# Side-chain substitutions in a minibinder against an addiction module antidote protein

The starting design is a helical minibinder of 83 residues, modelled with its first and fourth helices lying against an addiction module antidote protein.

Target sequence: MSGETYTPWDSAEFLDDDEARIEYLKAALAENDPEFFAKAVGNVARAMGMTTVARGAQLGRPSLYKSLSGERDPRLGTVMRVLDALGVRLTVAPGSV

Starting design: MSREARRRAIELIASIAGASPEEKLEALEEIEELAGGIEDPEFREKIEMLKRMARSGGMSEEERKVFMRALRELLRIFVRASQ

Here is the predicted structure of the unmutated complex.
């Protein structure tokens, strides 16, 4: 079974901690892959409550699920609104080249 | 370490806090294997500590806090390794 990874557990317990949420999102963002980052943001949103997050980001729940599924490249504006609803701010730093 | 291996390790780290002791050990061993190319000395120290804690079975509230902190530290190591 190539590539199938075992993750039977909900990440909600880990992501209930504010510091863990930030470190998780940082690690996902460092992968420089918008679909992977979107999935990570979705995991955080589920841990905090999808209904609450969708309302804060001014999105319908179906749109939020689709945007954060990791199966699509979400619009940057959508990601930024969701992060704002999560209390998370994007910043920039020098890249390693 | 391949990008796919690193992504899998990140997801495992985020998901093992609620797993059974046996599942924790299995996941930690997978993370260790996936991260075989990481040369950060803190990585080995943290992974061995996490494995020892998982082997001991049930965790007190204080032990769980230590476990969670170590998981966060693994994520920081992955960020450093990616830069």
């Amino acid at each position: 079974m190539s590539g199938e990874t075992y993750t039977p557990w909900d990440s909600a317990e880990f992501l209930d901690d504010d510091e863990a949420r930030i470190e998780y999102l940082k690690a996902a963002l460092a992968e420089n892959d918008p679909e992977f980052f979107a999935k990570a943001v979705g995991n955080v949103a589920r841990a905090m409550g999808m209904t609450t997050v969708a309302r804060g980001a001014q999105l319908g729940r179906p749109s939020l699920y689709k945007s954060l599924s990791g199966e699509r490249d979400p619009r940057l504006g959508t990601v930024m609104r969701v992060l704002d609803a999560l209390g998370v701010r994007l910043t920039v730093a020098p890249g390693s080249v | 370490m391949s990008r796919e291996a690193r992504r899998r390790a990140i997801e495992l780290i985020a998901s093992i806090a609620g797993a059974s002791p046996e599942e924790k050990l299995e996941a930690l061993e997978e993370i260790e294997e996936l991260a075989g190319g990481i040369e950060d000395p803190e990585f080995r120290e943290k992974i061995e500590m996490l494995k020892r804690m998982a082997r001991s079975g049930g965790m007190s509230e204080e032990e769980r806090k230590v476990f969670m902190r170590a998981l966060r530290e693994l994520l920081r190591i992955f960020v450093r390794a990616s830069q």

On binder helix 1, I10 rests against target Y24, A27, E31 and F36, while R6 and R7 form salt bridges nearby. Helix 4 gathers M68, L71 and L75 around target F14 and pairs its arginines with acidic target residues. Binder S15, A19, E23 and A27 meet target W9.

All structures are computer models, and every effect on binding is predicted from them rather than measured. Each variant is compared with the template, the best design up to that point. Residues belong to the binder unless assigned to the target.

## 1. S20R

S20R leaves predicted binding essentially unchanged, and the template stays. Neither serine nor arginine makes a lasting target contact from this loop position, so the added charge appears to find no partner.

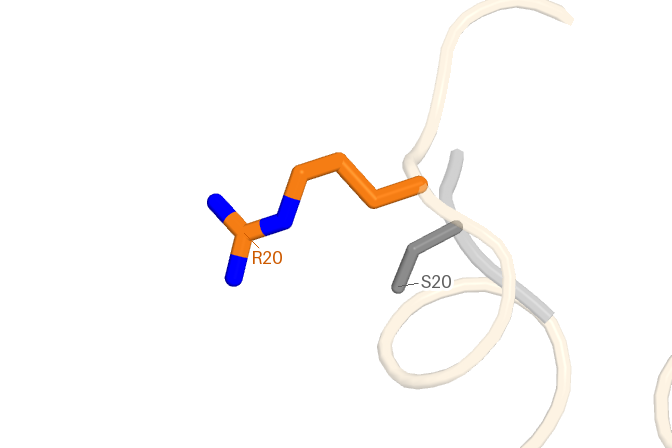
S20R, with the old side chain gray and the new one orange; target residues, blue in other close-ups, are too distant to appear. Dashes in these pictures mark polar contacts in a single prediction; a bond that most other predictions lack is treated as absent in the text.

## 2. R72Y

With R72Y, the modelled interaction gets weaker. Arginine lies against target F14, E19 and A20 and forms salt bridges with target D17 and E19. Tyrosine touches target E19, A20 and E23 but has no positive charge to offer this acidic patch, which probably explains the loss. R72 is retained.

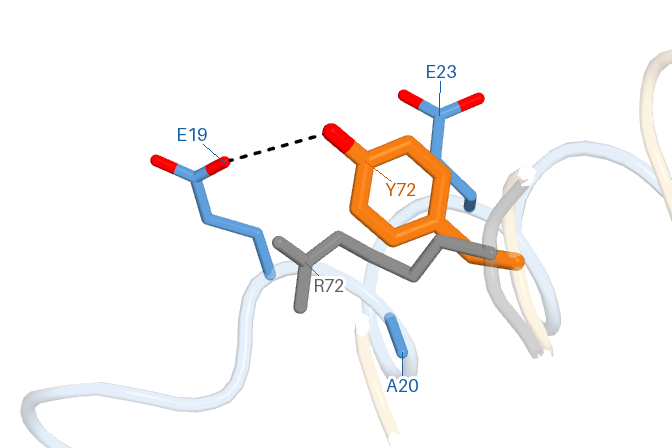
R72Y beside target E19, A20 and E23, with the old binder superimposed on the new pose.

## 3. S20P

S20P comes out ahead in the prediction and becomes the template. Proline grazes target W9, where serine had no stable contact. Elsewhere, M68 gains contact with target E13 and A17 loses it with target F14. Since arginine made no difference here, the benefit may come from proline's ring restricting the loop backbone.

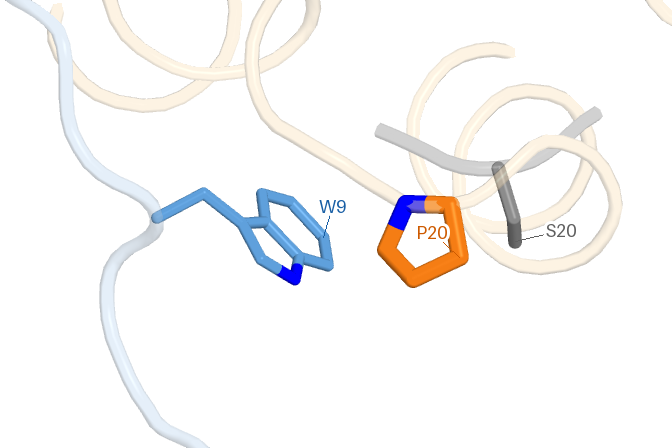
S20P beside target W9.

## 4. A19I and R76N

Combining A19I with R76N reduces predicted binding, and neither is kept. The binder shifts, and position 19, E23 and A27 all lose contact with target W9. N76 hydrogen-bonds to target E23 in place of arginine's salt bridge and packing. Either the bulkier loop residue or the shorter helix 4 side chain could be responsible.

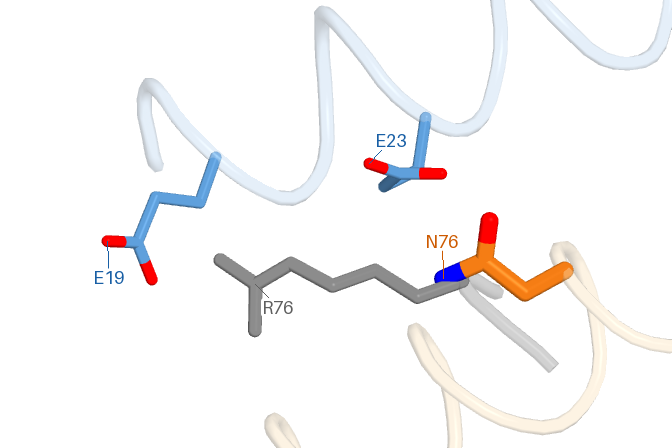
R76N with target E19 and E23.

## 5. L71F

Computed binding goes down sharply with L71F, so leucine stays. L71 sits against target F14, whereas phenylalanine only brushes target A20 in a displaced pose. New contacts appear elsewhere, but A14 leaves target F14, A19 leaves target W9, and E23 loses its hydrogen bond to that tryptophan. The rigid ring seems not to fit the space that leucine fills.

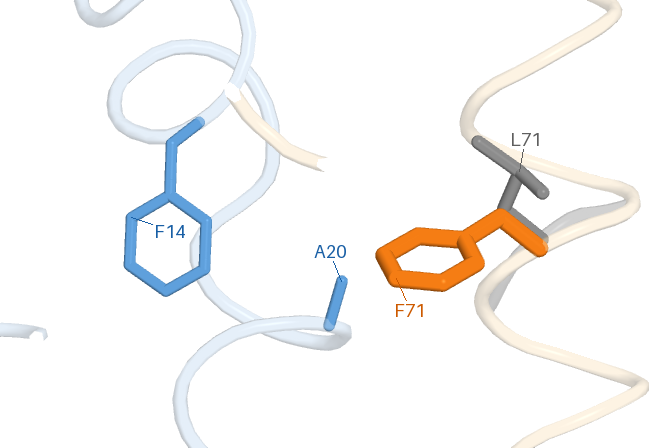
L71F with target F14 and A20.

## 6. R3K and E11T

R3K and E11T together improve predicted binding, and both enter the template. R3 hydrogen-bonds to the backbone of target E31, while K3 only skims target E31 and N32. Position 11 exchanges contact with target F36 and a salt bridge to target K39 for packing against target T5.

S15 also gains a hydrogen bond to target T7, although R7 and R72 lose some contacts. Closer engagement of the target's N-terminal loop may outweigh these losses, but neither substitution can be credited alone.

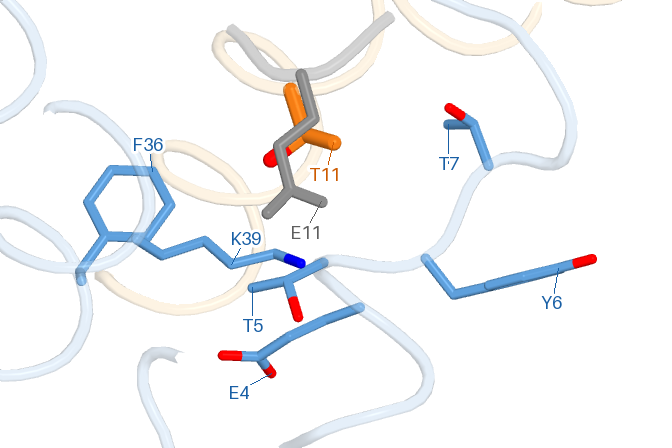
E11T with target E4, T5, Y6, T7, F36 and K39.

## 7. E23I and Q83T

The pair E23I and Q83T is expected to hurt considerably and is discarded. Glutamate both lies against target W9 and hydrogen-bonds to it. Isoleucine does neither, and S15 and A27 also lose their packing on the ring, although P20 gains some. T83 gives up only a marginal contact with target A30, making disruption around the tryptophan the likelier cause.

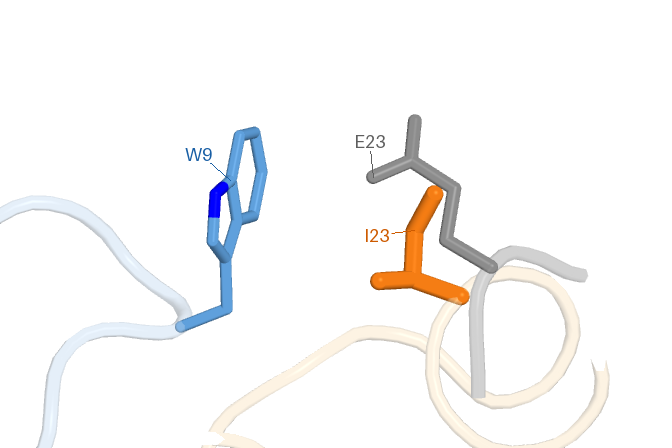
Binder E23I beside target W9.

## 8. A19V

A19V falls far behind in the prediction, leaving the template as it is. Alanine fits against target W9, but valine makes only glancing contact with target Y6. The binder moves, losing the hydrogen bonds from S15 to target T7 and from E23 to target W9. Together with the earlier isoleucine variant, this suggests that position 19 has no room for a branched side chain.

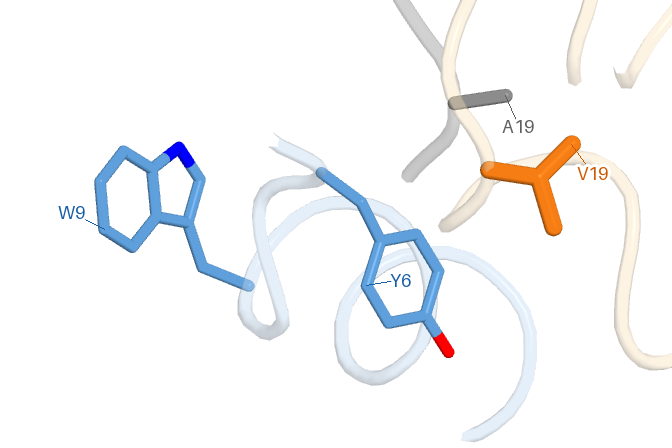
A19V with target Y6 and W9.

## 9. R7I, V79W and S82A

With R7I, V79W and S82A, the modelled interaction gets stronger, and all three are carried forward. I7 gives up arginine's salt bridges to target E4 and D33 but packs against both, as well as target E31 and F36. K3 now pairs with target D33.

W79 covers target K26 and A27, where valine reached only the latter, and A82 lightly meets target A30, where serine had no stable contact. Broader nonpolar packing is a plausible explanation, though the individual contributions are unresolved.

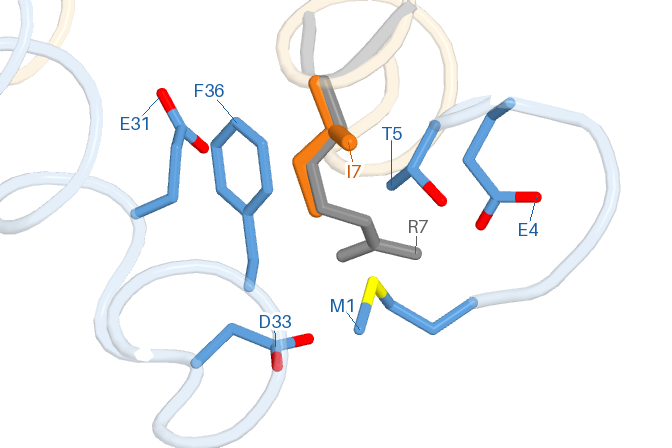
R7I with target M1, E4, T5, E31, D33 and F36.

## 10. E4R and L71F

Predicted binding is greatly reduced by E4R with L71F, and the template stands. Beforehand, binder E4 just reaches target E4 and L71 rests on target F14. The variant cannot be placed reliably, so its contacts are unknown. L71F is the main suspect, given its earlier effect alone.

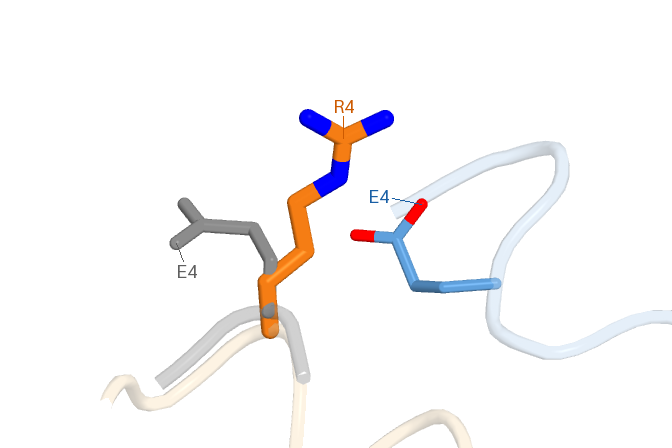
Binder E4R near target E4, with the variant superimposed on the template's pose.

## 11. I13A, R76V and A82G

The variant carrying I13A, R76V and A82G comes out far behind in the prediction and is dropped. In the template, R76 forms a salt bridge with target E23, while I13 and A82 lightly touch target F14 and A30, respectively. No dependable pose shows what replaces these contacts. Smaller side chains could cost packing, and glycine could loosen helix 4.

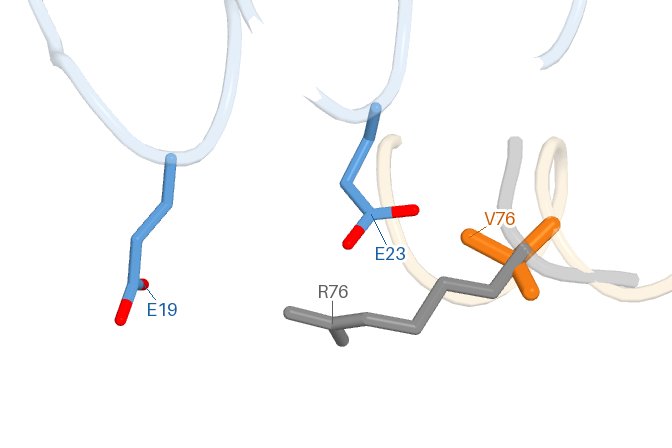
R76V near target E19 and E23, with the variant superimposed on the template's pose.

## 12. K3R and I7R

Restoring the original arginines through K3R and I7R lowers computed binding, so K3 and I7 remain. R7 recovers salt bridges to target E4 and D33 but no longer packs against the latter. R3 loses lysine's pairing with target D33 and merely brushes target E31. The prediction appears to prefer packing from position 7 combined with a salt bridge from position 3.

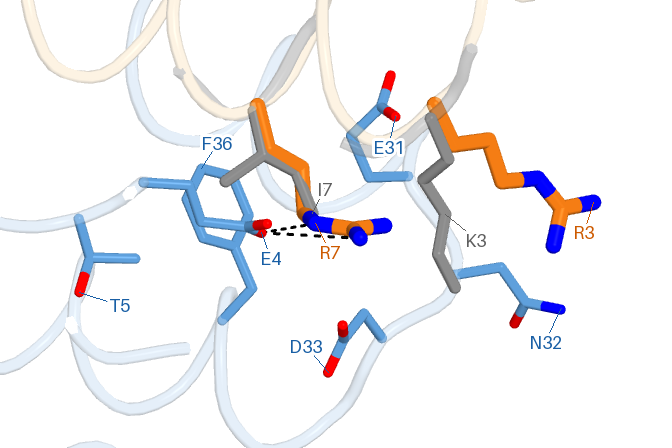
I7R and K3R with target E4, T5, E31, N32, D33 and F36.

## 13. R76Y

Computed binding holds about level with R76Y, which is not adopted. Tyrosine keeps arginine's packing against target E23 without the salt bridge. Unlike position 72, this site may depend more on surface contact than on charge.

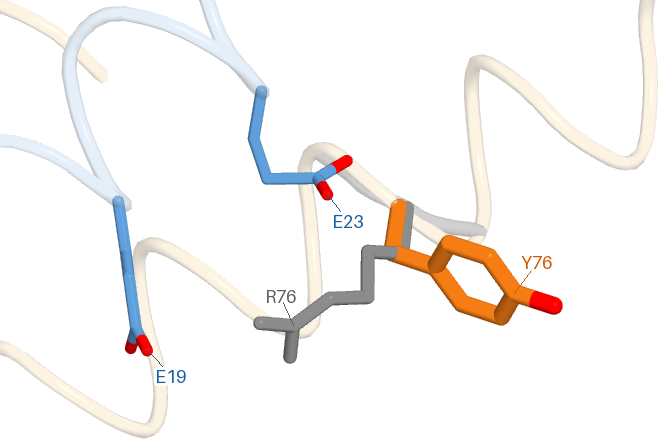
R76Y with target E19 and E23.

## 14. K3R and L71H

K3R with L71H makes the modelled interaction much weaker, and both are rejected. They replace the lysine paired with target D33 and the leucine against target F14, and the resulting pose is too uncertain to interpret. Polar histidine may suit this hydrophobic site poorly, but K3R could also contribute.

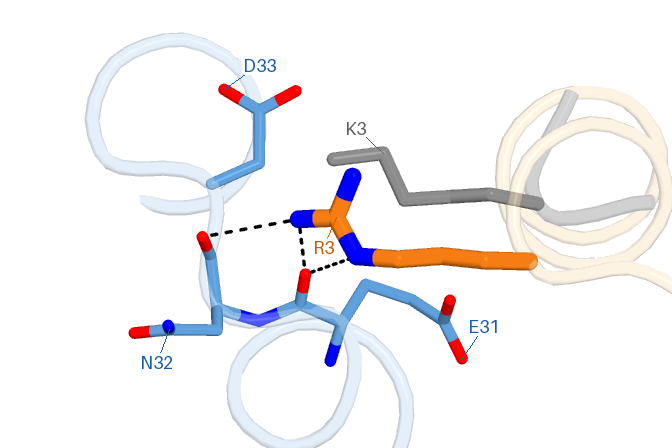
K3R with target E31, N32 and D33.

## 15. R8N, W79Y and Q83H

Together, R8N, W79Y and Q83H reduce predicted binding markedly, and none is retained. R8 hydrogen-bonds to the backbone of target G3 and Y6 and lies against target E4; the shorter asparagine keeps none of this. Y79 still covers target K26 and A27 and adds target A30. Position 83 trades a backbone hydrogen bond with target S96 for a hydrogen bond to target E31. Loss of the R8 contacts is the most evident explanation, though it is not isolated.

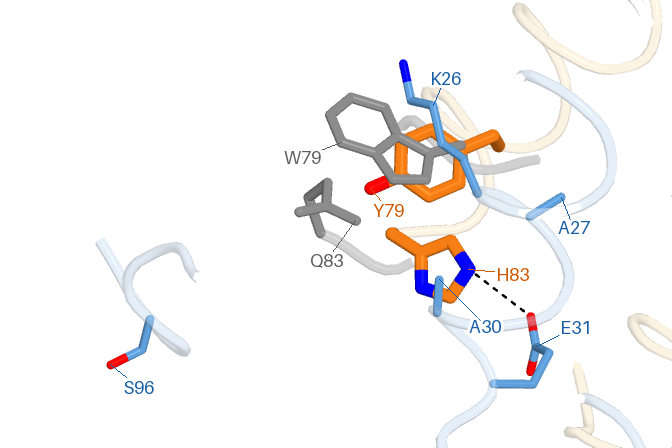
W79Y and Q83H with target K26, A27, A30, E31 and S96.

## 16. R8K, L71G and Q83R

Computed binding drops steeply with R8K, L71G and Q83R, and the template is kept. The original residues engage the target's N-terminal loop, F14 and S96, respectively, but the variant yields no trustworthy arrangement for comparison. Glycine removes a hydrophobic side chain and favors helices poorly, so L71G plausibly contributes.

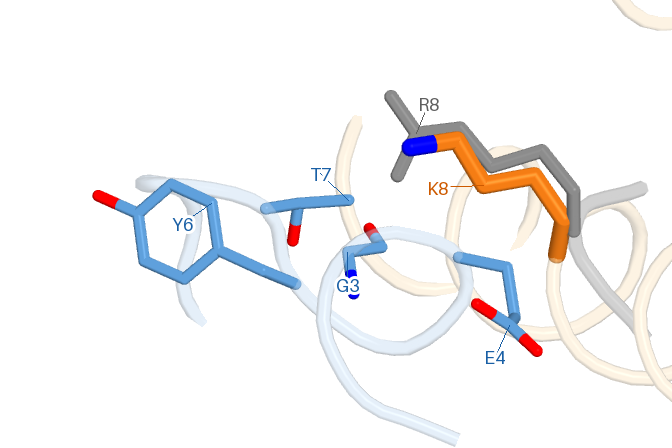
R8K near target G3, E4, Y6 and T7, with the variant superimposed on the template's pose.

## 17. L75A

L75A is expected to hurt severely and is set aside. Leucine spans target F14, E23 and Y24, whereas alanine scarcely reaches the phenylalanine. The binder repositions, separating I7 from target E31 and R8 from target G3 and E4. Leucine's bulk therefore seems to help seat helix 1 as well as its own helix.

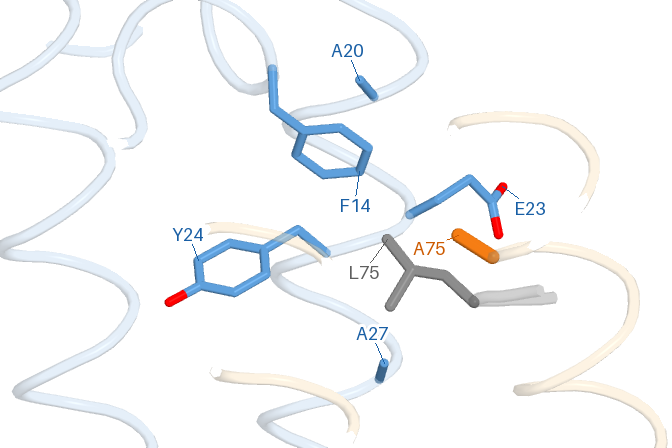
L75A with target F14, A20, E23, Y24 and A27.

## 18. K3A and E23W

With K3A and E23W, predicted binding is much reduced, and neither is adopted. A3 loses the salt bridge to target D33 and only grazes target E31. W23 still lies against target W9 but lacks glutamate's hydrogen bond. L12 and A27 also lose contact with that ring, and new packing by A17 and P20 apparently fails to compensate. Either lost polar interaction could matter.

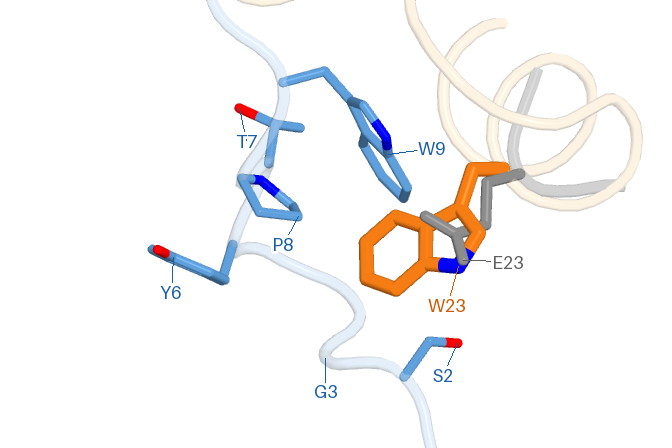
Binder E23W with target S2, G3, Y6, T7, P8 and W9.

## The resulting design and the target's preferences

The best design overall is variant 9, which carries R3K, R7I, E11T, S20P, V79W and S82A. It comes out far ahead of the start in the prediction, with a confidently modelled interface.

Final design: MSKEARIRAITLIASIAGAPPEEKLEALEEIEELAGGIEDPEFREKIEMLKRMARSGGMSEEERKVFMRALRELLRIFWRAAQ

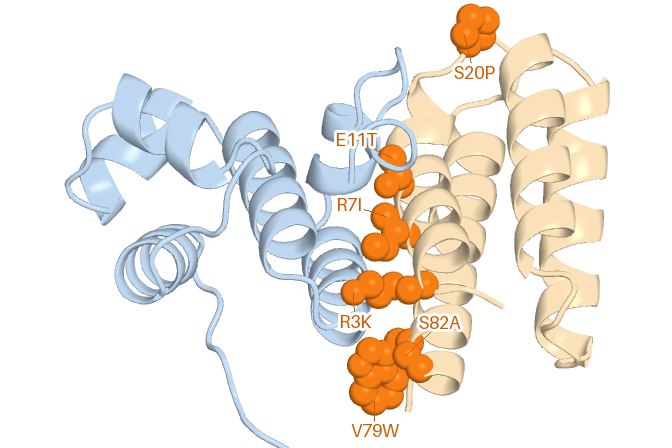
The final complex, with the target pale blue, the binder pale orange and the substituted side chains as orange spheres.

The predictions favor a closely fitted hydrophobic center, with leucines at 71 and 75 against target F14, and I10 and A14 against target Y24. Around target W9, they favor a small alanine at 19, proline at 20 and probably a hydrogen-bond acceptor at 23. Positive charge appears useful at 72, facing target D17 and E19, while position 76 tolerates tyrosine.

Evidence from combined substitutions also supports K3 beside target D33, R8 and T11 along the target's N-terminal loop, and packing from I7 and W79. The changes to avoid, according to the models, are branching at 19, rings or glycine at 71, truncation at 75, and loss of the polar contacts made by R8, E23 and R72.